Interviewer: The target is the molybdopterin synthase sulfur carrier subunit from an unclassified gammaproteobacterium, possibly just one domain of it: MAVTVKFFANLRESVGISSTTVEYVPDMKIADVWKAAAKGKERPLGMLTAVNMEYAKDDVVIRDNDEVAFFPMVSGG

The starting binder is a nanobody: QVQLQESGGGLVQAGGSLRLSCAASGSTSRILQMGWYRQAPGKEREQVAGINIEGVAAYADSVKGRFTISRDNDTVYLQMNSLKPEDTAVYYCAALDIRNANEDLEYNYWGQGTQVTVSS

Predicted starting complex, target first:
Amino acid sequence: MAVTVKFFANLRESVGISSTTVEYVPDMKIADVWKAAAKGKERPLGMLTAVNMEYAKDDVVIRDNDEVAFFPMVSGG
Amino acid sequence: QVQLQESGGGLVQAGGSLRLSCAASGSTSRILQMGWYRQAPGKEREQVAGINIEGVAAYADSVKGRFTISRDNDTVYLQMNSLKPEDTAVYYCAALDIRNANEDLEYNYWGQGTQVTVSS
């Protein structure tokens, strides 16, 4: 029972990995995925999440075998 | 496919204002972020401002306090106040679509640009 996690752009450097898996648990939310995968780093302001290649708000329930991708804001400066 | 069309450029005196618009059309449902870039003659293209699907905005240090990015559905605006001659450039709209995002999150769609000229 696993969730695939991907980090894009400068999140790869700040978290130290580009991809990992985390154990799936019932009623898992995006915040739980971040906490399990991001090695103690805080969520940056403006970060977006996609679940299975679709934009997802924080209240989305994660399911077994989902792919969760984290995108930092692409900065204009 | 996404198409971006900029408008609102022109000639303005230093200290003046302009408002740029960027209309996105086509398959826009997966756009995560839109932004403005600029390129002056002989210089590299630089990021000016961006706004994401949740409404969070970010700005280059050189324009903070003077430029404001905003979004209304598939149209993004750049209000440029207190313009300086160094703001003279071609301004490009860009969009980031989730389905074509690479691991570096480079913008996938670009407009053709609109000229802004600030005279002293």
């Amino acid at each position: 029972m696993a969730v695939t996690v991907k980090f894009f752009a400068n999140l790869r450097e700040s978290v130290g990995i580009s991809s990992t898996t985390v154990e799936y648990v019932p009623d898992m939310k995006i915040a739980d995925v971040w906490k399990a995968a991001a090695k103690g780093k805080e969520r940056p302001l403006g970060m977006l999440t996609a679940v299975n290649m679709e934009y997802a708000k924080d209240d989305v329930v994660i399911r077994d075998n989902d792919e969760v991708a984290f995108f930092p804001m692409v900065s204009g400066g | 496919q996404v198409q971006l069309q900029e408008s609102g450029g022109g000639l303005v005196q230093a200290g003046g204002s302009l408002r740029l618009s960027c209309a996105a059309s086509g398959s826009t449902s997966r756009i995560l972020q839109m932004g403005w870039y600029r390129q002056a003659p002989g210089k590299e293209r630089e990021q000016v401002a961006g706004i994401n699907i949740e409404g969070v905005a970010a700005y280059a240090d050189s324009v903070k306090g003077r430029f404001t990015i905003s979004r209304d559905n598939d149209t993004v605006y750049l209000q440029m106040n207190s313009l300086k001659p160094e703001d003279t450039a071609v301004y490009y709209c860009a969009a980031l679509d989730i389905r074509n995002a690479n691991e570096d999150l480079e913008y996938n769609y670009w407009g053709q640009g609109t000229q802004v000229t600030v005279s002293s």

Where do the two meet?

Designer: On a largely nonpolar surface of the target. Its strands supply Phe8, Leu48, Ala50 and Phe71, a helix supplies Arg12, and loops add Ala9, Leu45 to Met47, Met53 to Tyr55 and the tail from Pro72 onward. Numbering is sequential along each chain, with no antibody scheme. Every structure and binding outcome here is computed, not measured.

Interviewer: Call the best design so far the parent. The first replacement is I98L in CDR3, where the isoleucine rests against the target's Met53 and Phe71. Is it predicted to improve binding?

Designer: No, it's roughly neutral. Leucine keeps both contacts and adds the target's Ala50 and Glu54. The two side chains are equally large and similarly nonpolar, so they probably do the same job. The parent stays.

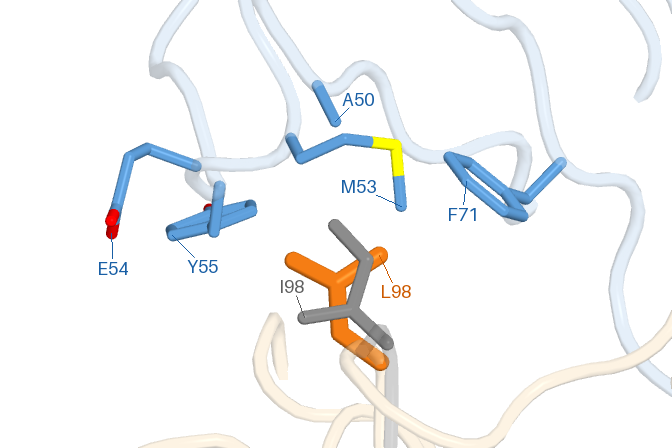
Close-up of I98L with the target's Ala50, Met53, Glu54, Tyr55 and Phe71, showing the old side chain in gray, the new one in orange and target residues in blue. In every panel, a dashed line is a polar contact in that particular model; the discussion ignores those that don't recur across predictions.

Interviewer: Next door, Arg99 only grazes the target's Met53. Is the R99Q mutant expected to bind worse?

Designer: No, about equally. Glutamine forms a hydrogen bond to the Met53 backbone, but that may merely replace bonds to water. It isn't kept.

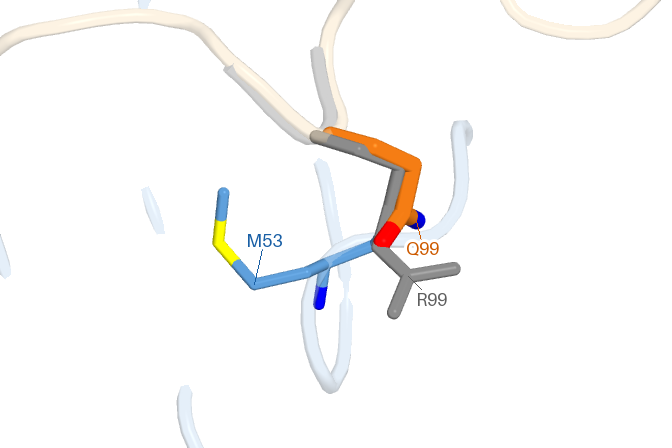
Close-up of R99Q with the target's Met53.

Interviewer: In CDR2, Val56 lies against the target's Gly46 and Met73. How does V56L stack up against the parent in predicted binding?

Designer: Roughly level. The longer leucine keeps Met73 and touches the target's Leu45 instead of Gly46. That looks like an even trade, and valine stays.

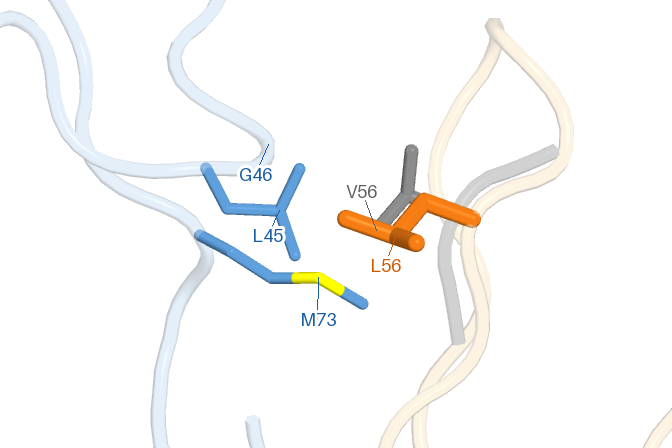
Close-up of V56L with the target's Leu45, Gly46 and Met73.

Interviewer: R99E reverses the charge of that arginine at the edge of the target's Met53. Does it improve modelled binding?

Designer: No, it makes little difference, and the parent stands. Glutamate finds no lasting contact. With positive, neutral and negative side chains all comparable, this position seems to contribute little.

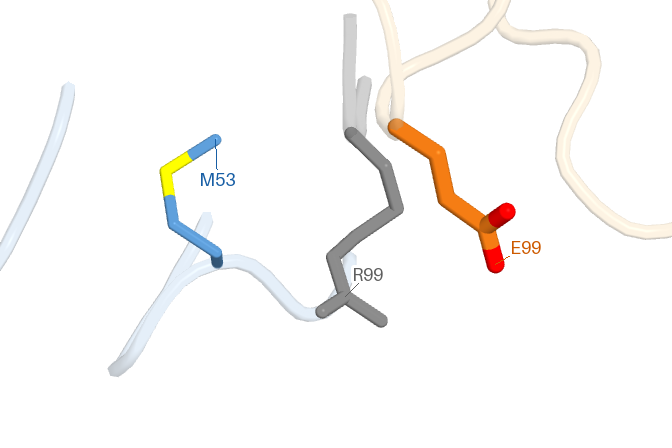
Close-up of R99E with the target's Met53.

Interviewer: Leu105 in CDR3 nestles among the target's Phe8, Ala9, Phe71, Pro72 and Val74. Is L105D predicted to bind worse?

Designer: Yes, worse. Aspartate only brushes Ala9. The binder's Gln33 also loses its contact with Met73 and its hydrogen bond to Val74, and Glu103 loses its salt bridge to the target's Arg12, though a few contacts form elsewhere. A short, charged side chain probably can't fill this nonpolar site and is costly to strip of water. Leucine stays.

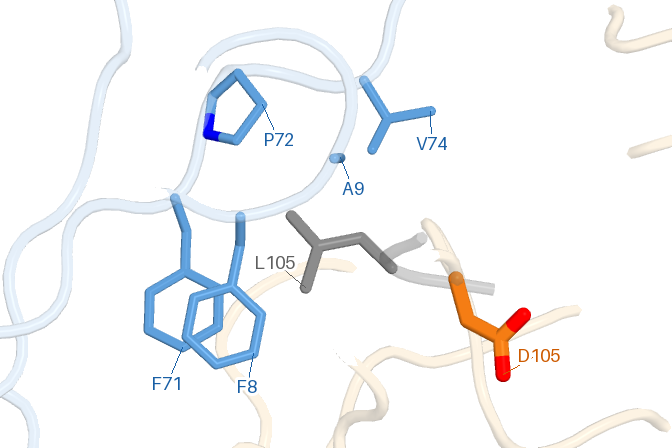
Close-up of L105D with the target's Phe8, Ala9, Phe71, Pro72 and Val74.

Interviewer: Ala101, in the same loop, has no stable contact with the target. Where does A101V stand against the parent in the predictions?

Designer: Ahead of it. Valine reaches the target's Phe8. Its two extra carbons probably cover aromatic surface that alanine leaves exposed, extending the patch that Leu105 occupies. This mutant becomes the parent.

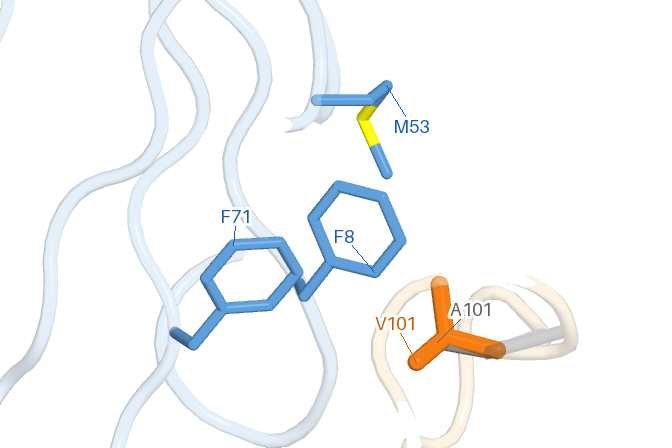
Close-up of A101V with the target's Phe8, Met53 and Phe71.

Interviewer: With Val101 in place, Ile98 touches the target's Met53, Glu54 and Phe71. Does I98L improve predicted binding in this setting?

Designer: No, it's about neutral again. Leucine adds the target's Ala50 to those three, apparently too little to matter, so isoleucine remains.

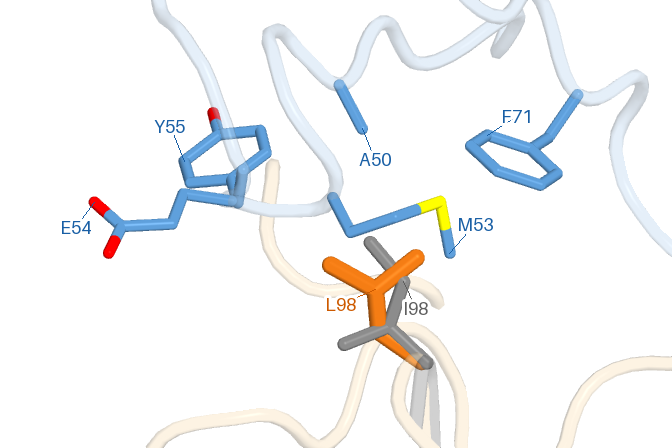
Close-up of I98L on the Val101 parent, with the target's Ala50, Met53, Glu54, Tyr55 and Phe71.

Interviewer: The binder's Glu103 has a salt bridge to the target's Arg12 and a main-chain hydrogen bond with Ala9. Should we expect E103T to bind worse?

Designer: No, about as well. The main-chain bond survives, and threonine hydrogen-bonds to Arg12. The binder's Asp104, which also pairs with Arg12, may make a second negative charge unnecessary. The parent is unchanged.

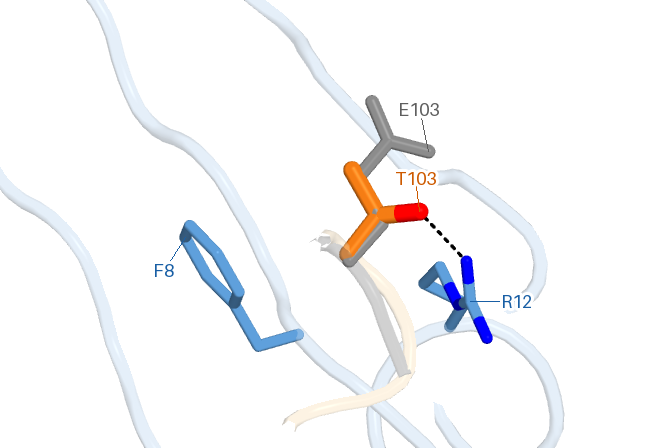
Close-up of E103T with the target's Phe8 and Arg12.

Interviewer: Ala58 in CDR2 sits against the target's Met73. How does A58L compare with the parent on computed binding?

Designer: It comes out ahead. Leucine touches both Met73 and Ser75, and the binder's Asn52 now meets Met73 too. The larger nonpolar side chain likely encloses the methionine more fully. The parent now carries A101V+A58L.

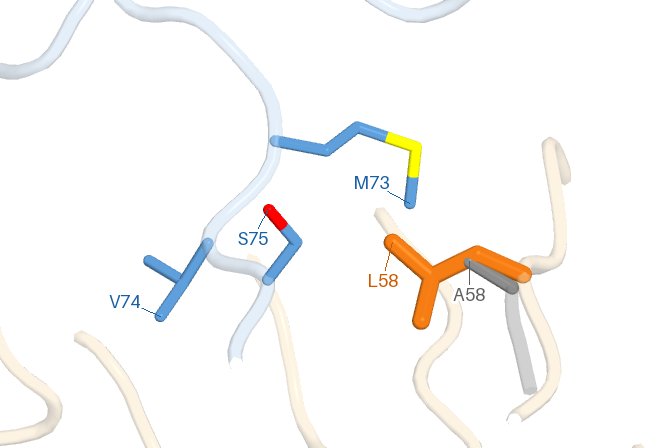
Close-up of A58L with the target's Met73, Val74 and Ser75.

Interviewer: Asn108 in CDR3 makes no consistent contact with the target. Is N108D predicted to improve binding?

Designer: No, it makes binding worse and is dropped. Aspartate makes no steady contact either. Leu105 loses the target's Phe8, while Val101 gains Phe71 and Glu103 gains contacts with Arg12. The new charge may shift the loop, but these mixed changes don't clearly explain the result.

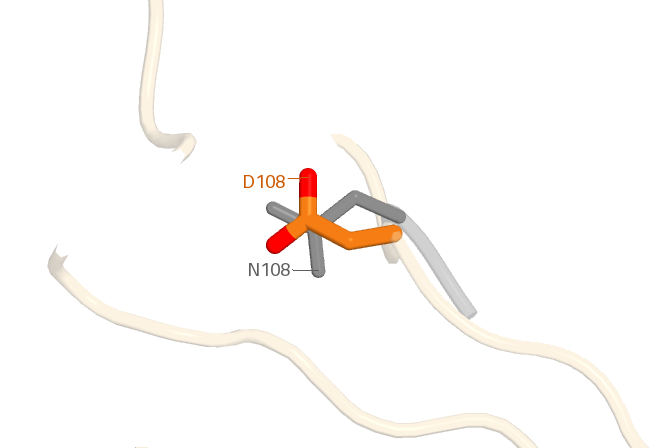
Close-up of N108D, with no target residue near enough to be drawn.

Interviewer: Gln33 in CDR1 lies along the target's Met73 and Val74 and hydrogen-bonds to the Val74 backbone. Is Q33I expected to bind worse?

Designer: Yes, far worse. Isoleucine retains only Met73. The binder's Gln47 loses its own hydrogen bond to the Val74 backbone, Leu58 loses Ser75 and Ile98 loses Phe71, although Val101 picks up Phe71. Even a nonpolar target residue has a polar backbone, and isoleucine's side chain can't bond to it. Glutamine probably holds the target's tail in position for the other contacts, and it stays.

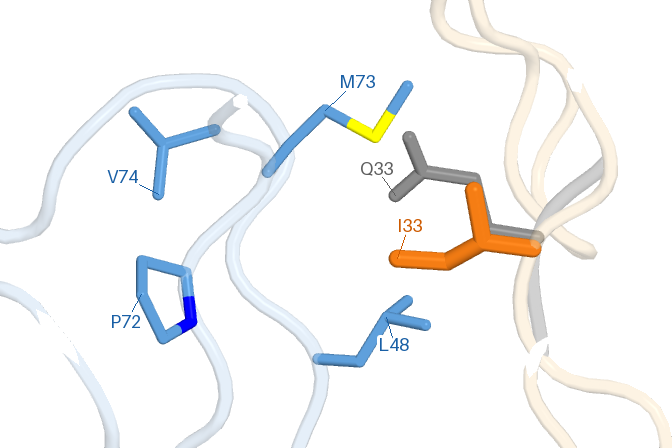
Close-up of Q33I with the target's Leu48, Pro72, Met73 and Val74.

Interviewer: In the parent with both replacements, Ile98 still touches the target's Met53, Glu54 and Phe71. How does I98L stack up here in the predictions?

Designer: Level once more, so it isn't adopted. Leucine again adds the target's Ala50. A longer list of contacts evidently needn't mean a better design.

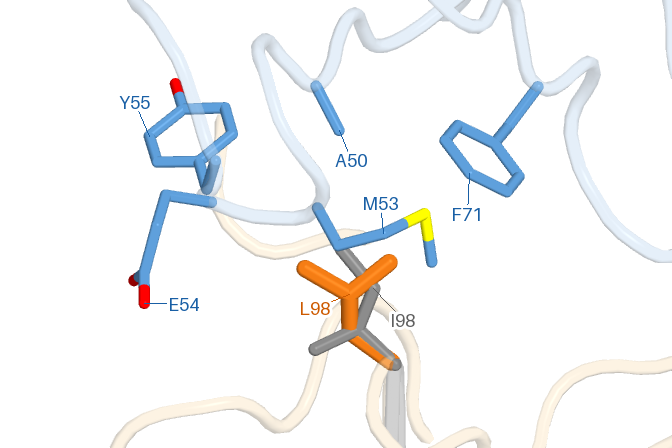
Close-up of I98L on the Val101 and Leu58 parent, with the target's Ala50, Met53, Glu54, Tyr55 and Phe71.

Interviewer: L105Q puts an uncharged polar residue where leucine meets the target's Phe8, Ala9, Phe71, Pro72 and Val74. Does that improve modelled binding?

Designer: No, it weakens it. Glutamine keeps all but Phe8 and even hydrogen-bonds to the Pro72 backbone. Val101 and Glu103 gain contacts, but the binder's Gln33 loses its packing against Val74, Gln47 its bond to Val74, and Val56 its contact with Leu45. Together with the aspartate mutant, this suggests the site prefers a nonpolar occupant. Leucine is retained.

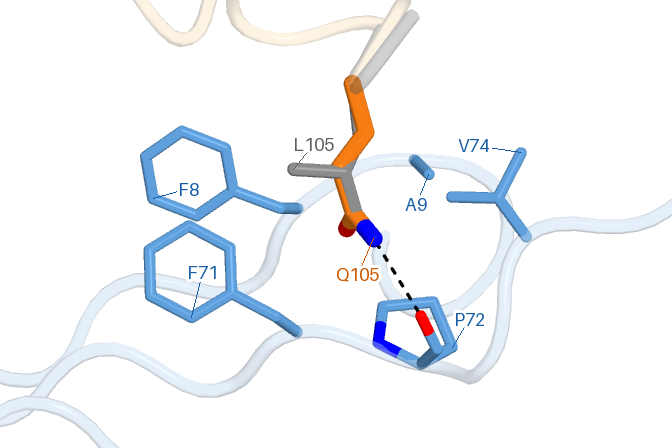
Close-up of L105Q with the target's Phe8, Ala9, Phe71, Pro72 and Val74.

Interviewer: Asn100 in CDR3 has no regular partner on the target. Is N100L predicted to bind worse?

Designer: No, about the same, and it's left out. Leucine finds no partner either, and the target's Phe71 simply passes from Ile98 to Val101. Extra nonpolar bulk presumably helps only if it reaches the target.

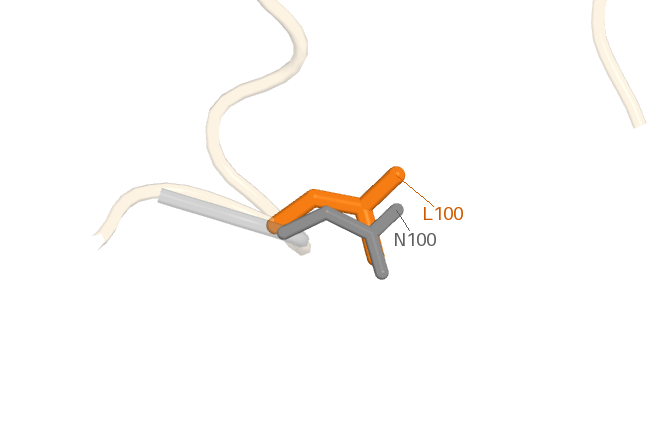
Close-up of N100L, with no target residue near enough to be drawn.

Interviewer: Ala57 in CDR2 also lacks a steady contact. How does A57T compare with the parent in expected binding?

Designer: Roughly even. Threonine just skims the target's Met73, probably too lightly to count. Alanine stays.

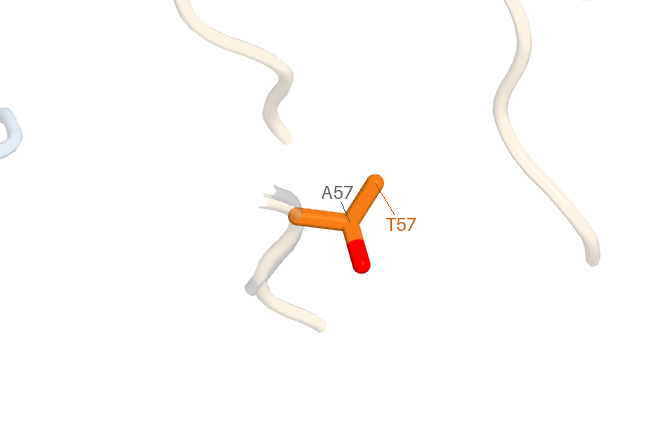
Close-up of A57T, with no target residue near enough to be drawn.

Interviewer: E103P replaces the glutamate that pairs with the target's Arg12 and bonds to Ala9 through the main chain. Does it improve predicted binding?

Designer: No, it's close to neutral, and the parent holds. The salt bridge disappears, but the bond with Ala9 persists, presumably through the carbonyl, since proline has no backbone NH. As with threonine, the negative charge here appears dispensable.

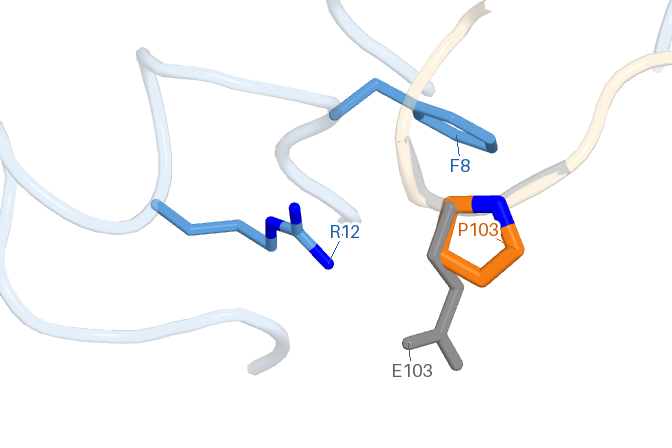
Close-up of E103P with the target's Phe8 and Arg12.

Interviewer: The binder's Ile53, in CDR2, presses against the target's Leu48 and Tyr55. Is I53F expected to bind worse?

Designer: Yes, much worse. Phenylalanine keeps Tyr55 but loses Leu48. Both side chains are nonpolar, so shape is the likely cause: a broad, rigid ring may not fit where the compact isoleucine does. Isoleucine remains.

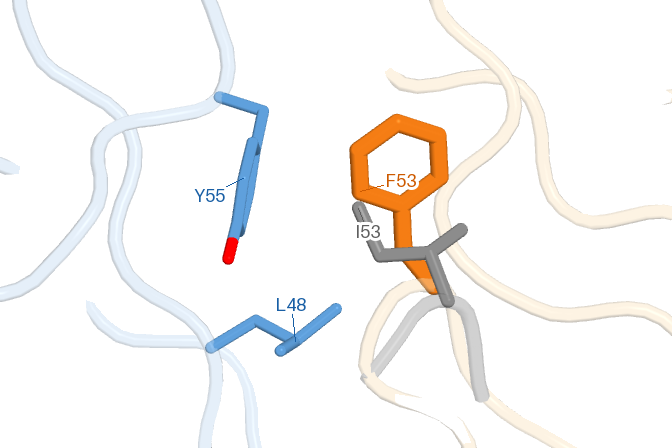
Close-up of I53F with the target's Leu48 and Tyr55.

Interviewer: Asp104 in CDR3 forms the other salt bridge to the target's Arg12. Where does D104Q stand against the parent on computed binding?

Designer: About level, so it isn't carried forward. Glutamine only grazes Ala9 and Arg12. Glu103 is still there and may compensate. No mutant removes both acids, so we can't say whether one is needed.

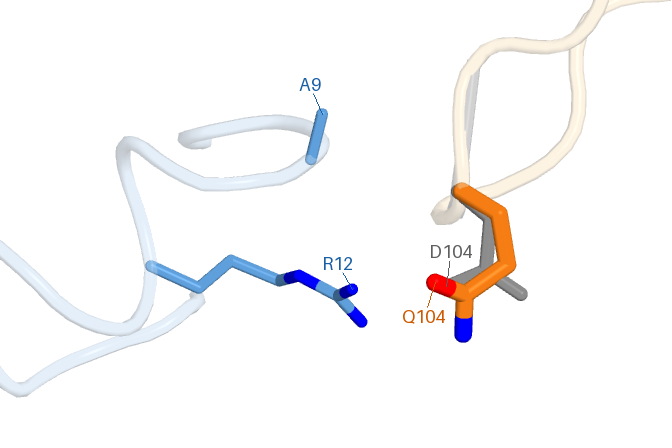
Close-up of D104Q with the target's Ala9 and Arg12.

Interviewer: The binder's Gly50, in CDR2, makes only faint contact with the target's Met73. Is G50P predicted to improve binding?

Designer: No, it makes it worse, and glycine stays. Proline does sit against Met73, and the binder's Gln47 gains the target's Ser75, but Leu58 loses Ser75. Swapping the most flexible residue for the most constrained may strain the backbone, though the contacts alone don't establish that.

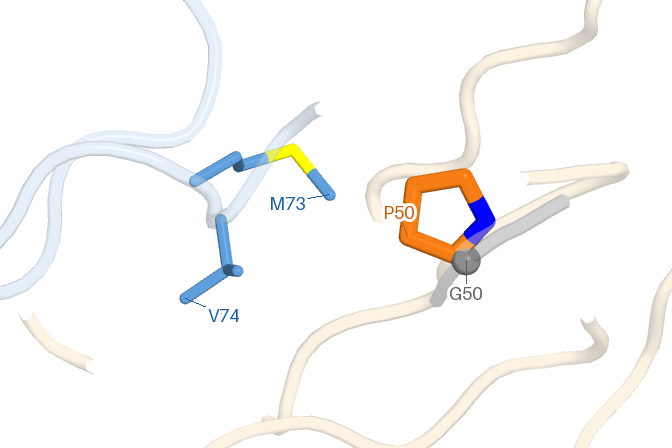
Close-up of G50P with the target's Met73 and Val74.

Interviewer: Which design comes out best overall?

Designer: The A101V+A58L mutant, which has a confidently modelled interface and is predicted to bind far better than the starting nanobody. Its sequence is: QVQLQESGGGLVQAGGSLRLSCAASGSTSRILQMGWYRQAPGKEREQVAGINIEGVALYADSVKGRFTISRDNDTVYLQMNSLKPEDTAVYYCAALDIRNVNEDLEYNYWGQGTQVTVSS

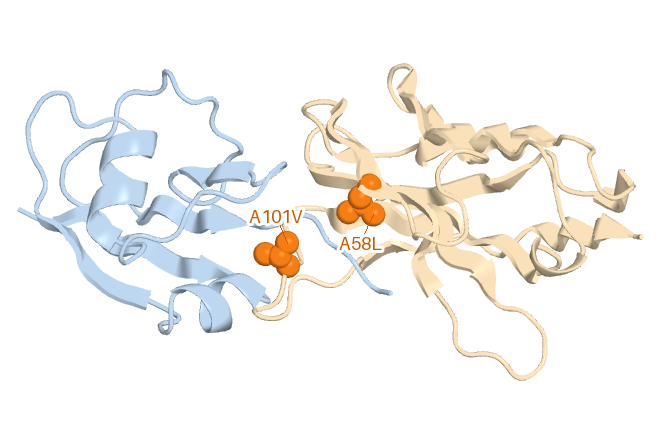
The whole final complex, with the target in pale blue, the binder in pale orange and the side chains that differ from the start as orange spheres.

Interviewer: So what does this target want from a binder?

Designer: The predictions favor well-fitted nonpolar side chains along with hydrogen bonds to the backbone of the target's tail. On the binder, that means Leu105 among the target's Phe8, Ala9, Phe71, Pro72 and Val74, and a compact Ile53 against Leu48 and Tyr55. It also means Gln33 bonding to the Val74 backbone, with the framework's Gln47 alongside. The gains come from enlarging alanines within reach of nonpolar target surface: Val101 against Phe8, and Leu58 against Met73 and Ser75.

Binder positions 56 and 98 accept leucine as readily as their original residues, and 57, 99 and 100 tolerate the replacements tried. Either acid facing the target's Arg12 can go while the other remains. The predictions argue against polar or charged side chains at 105, phenylalanine at 53, giving up the hydrogen-bonding side chain at 33, proline at 50 and aspartate at 108.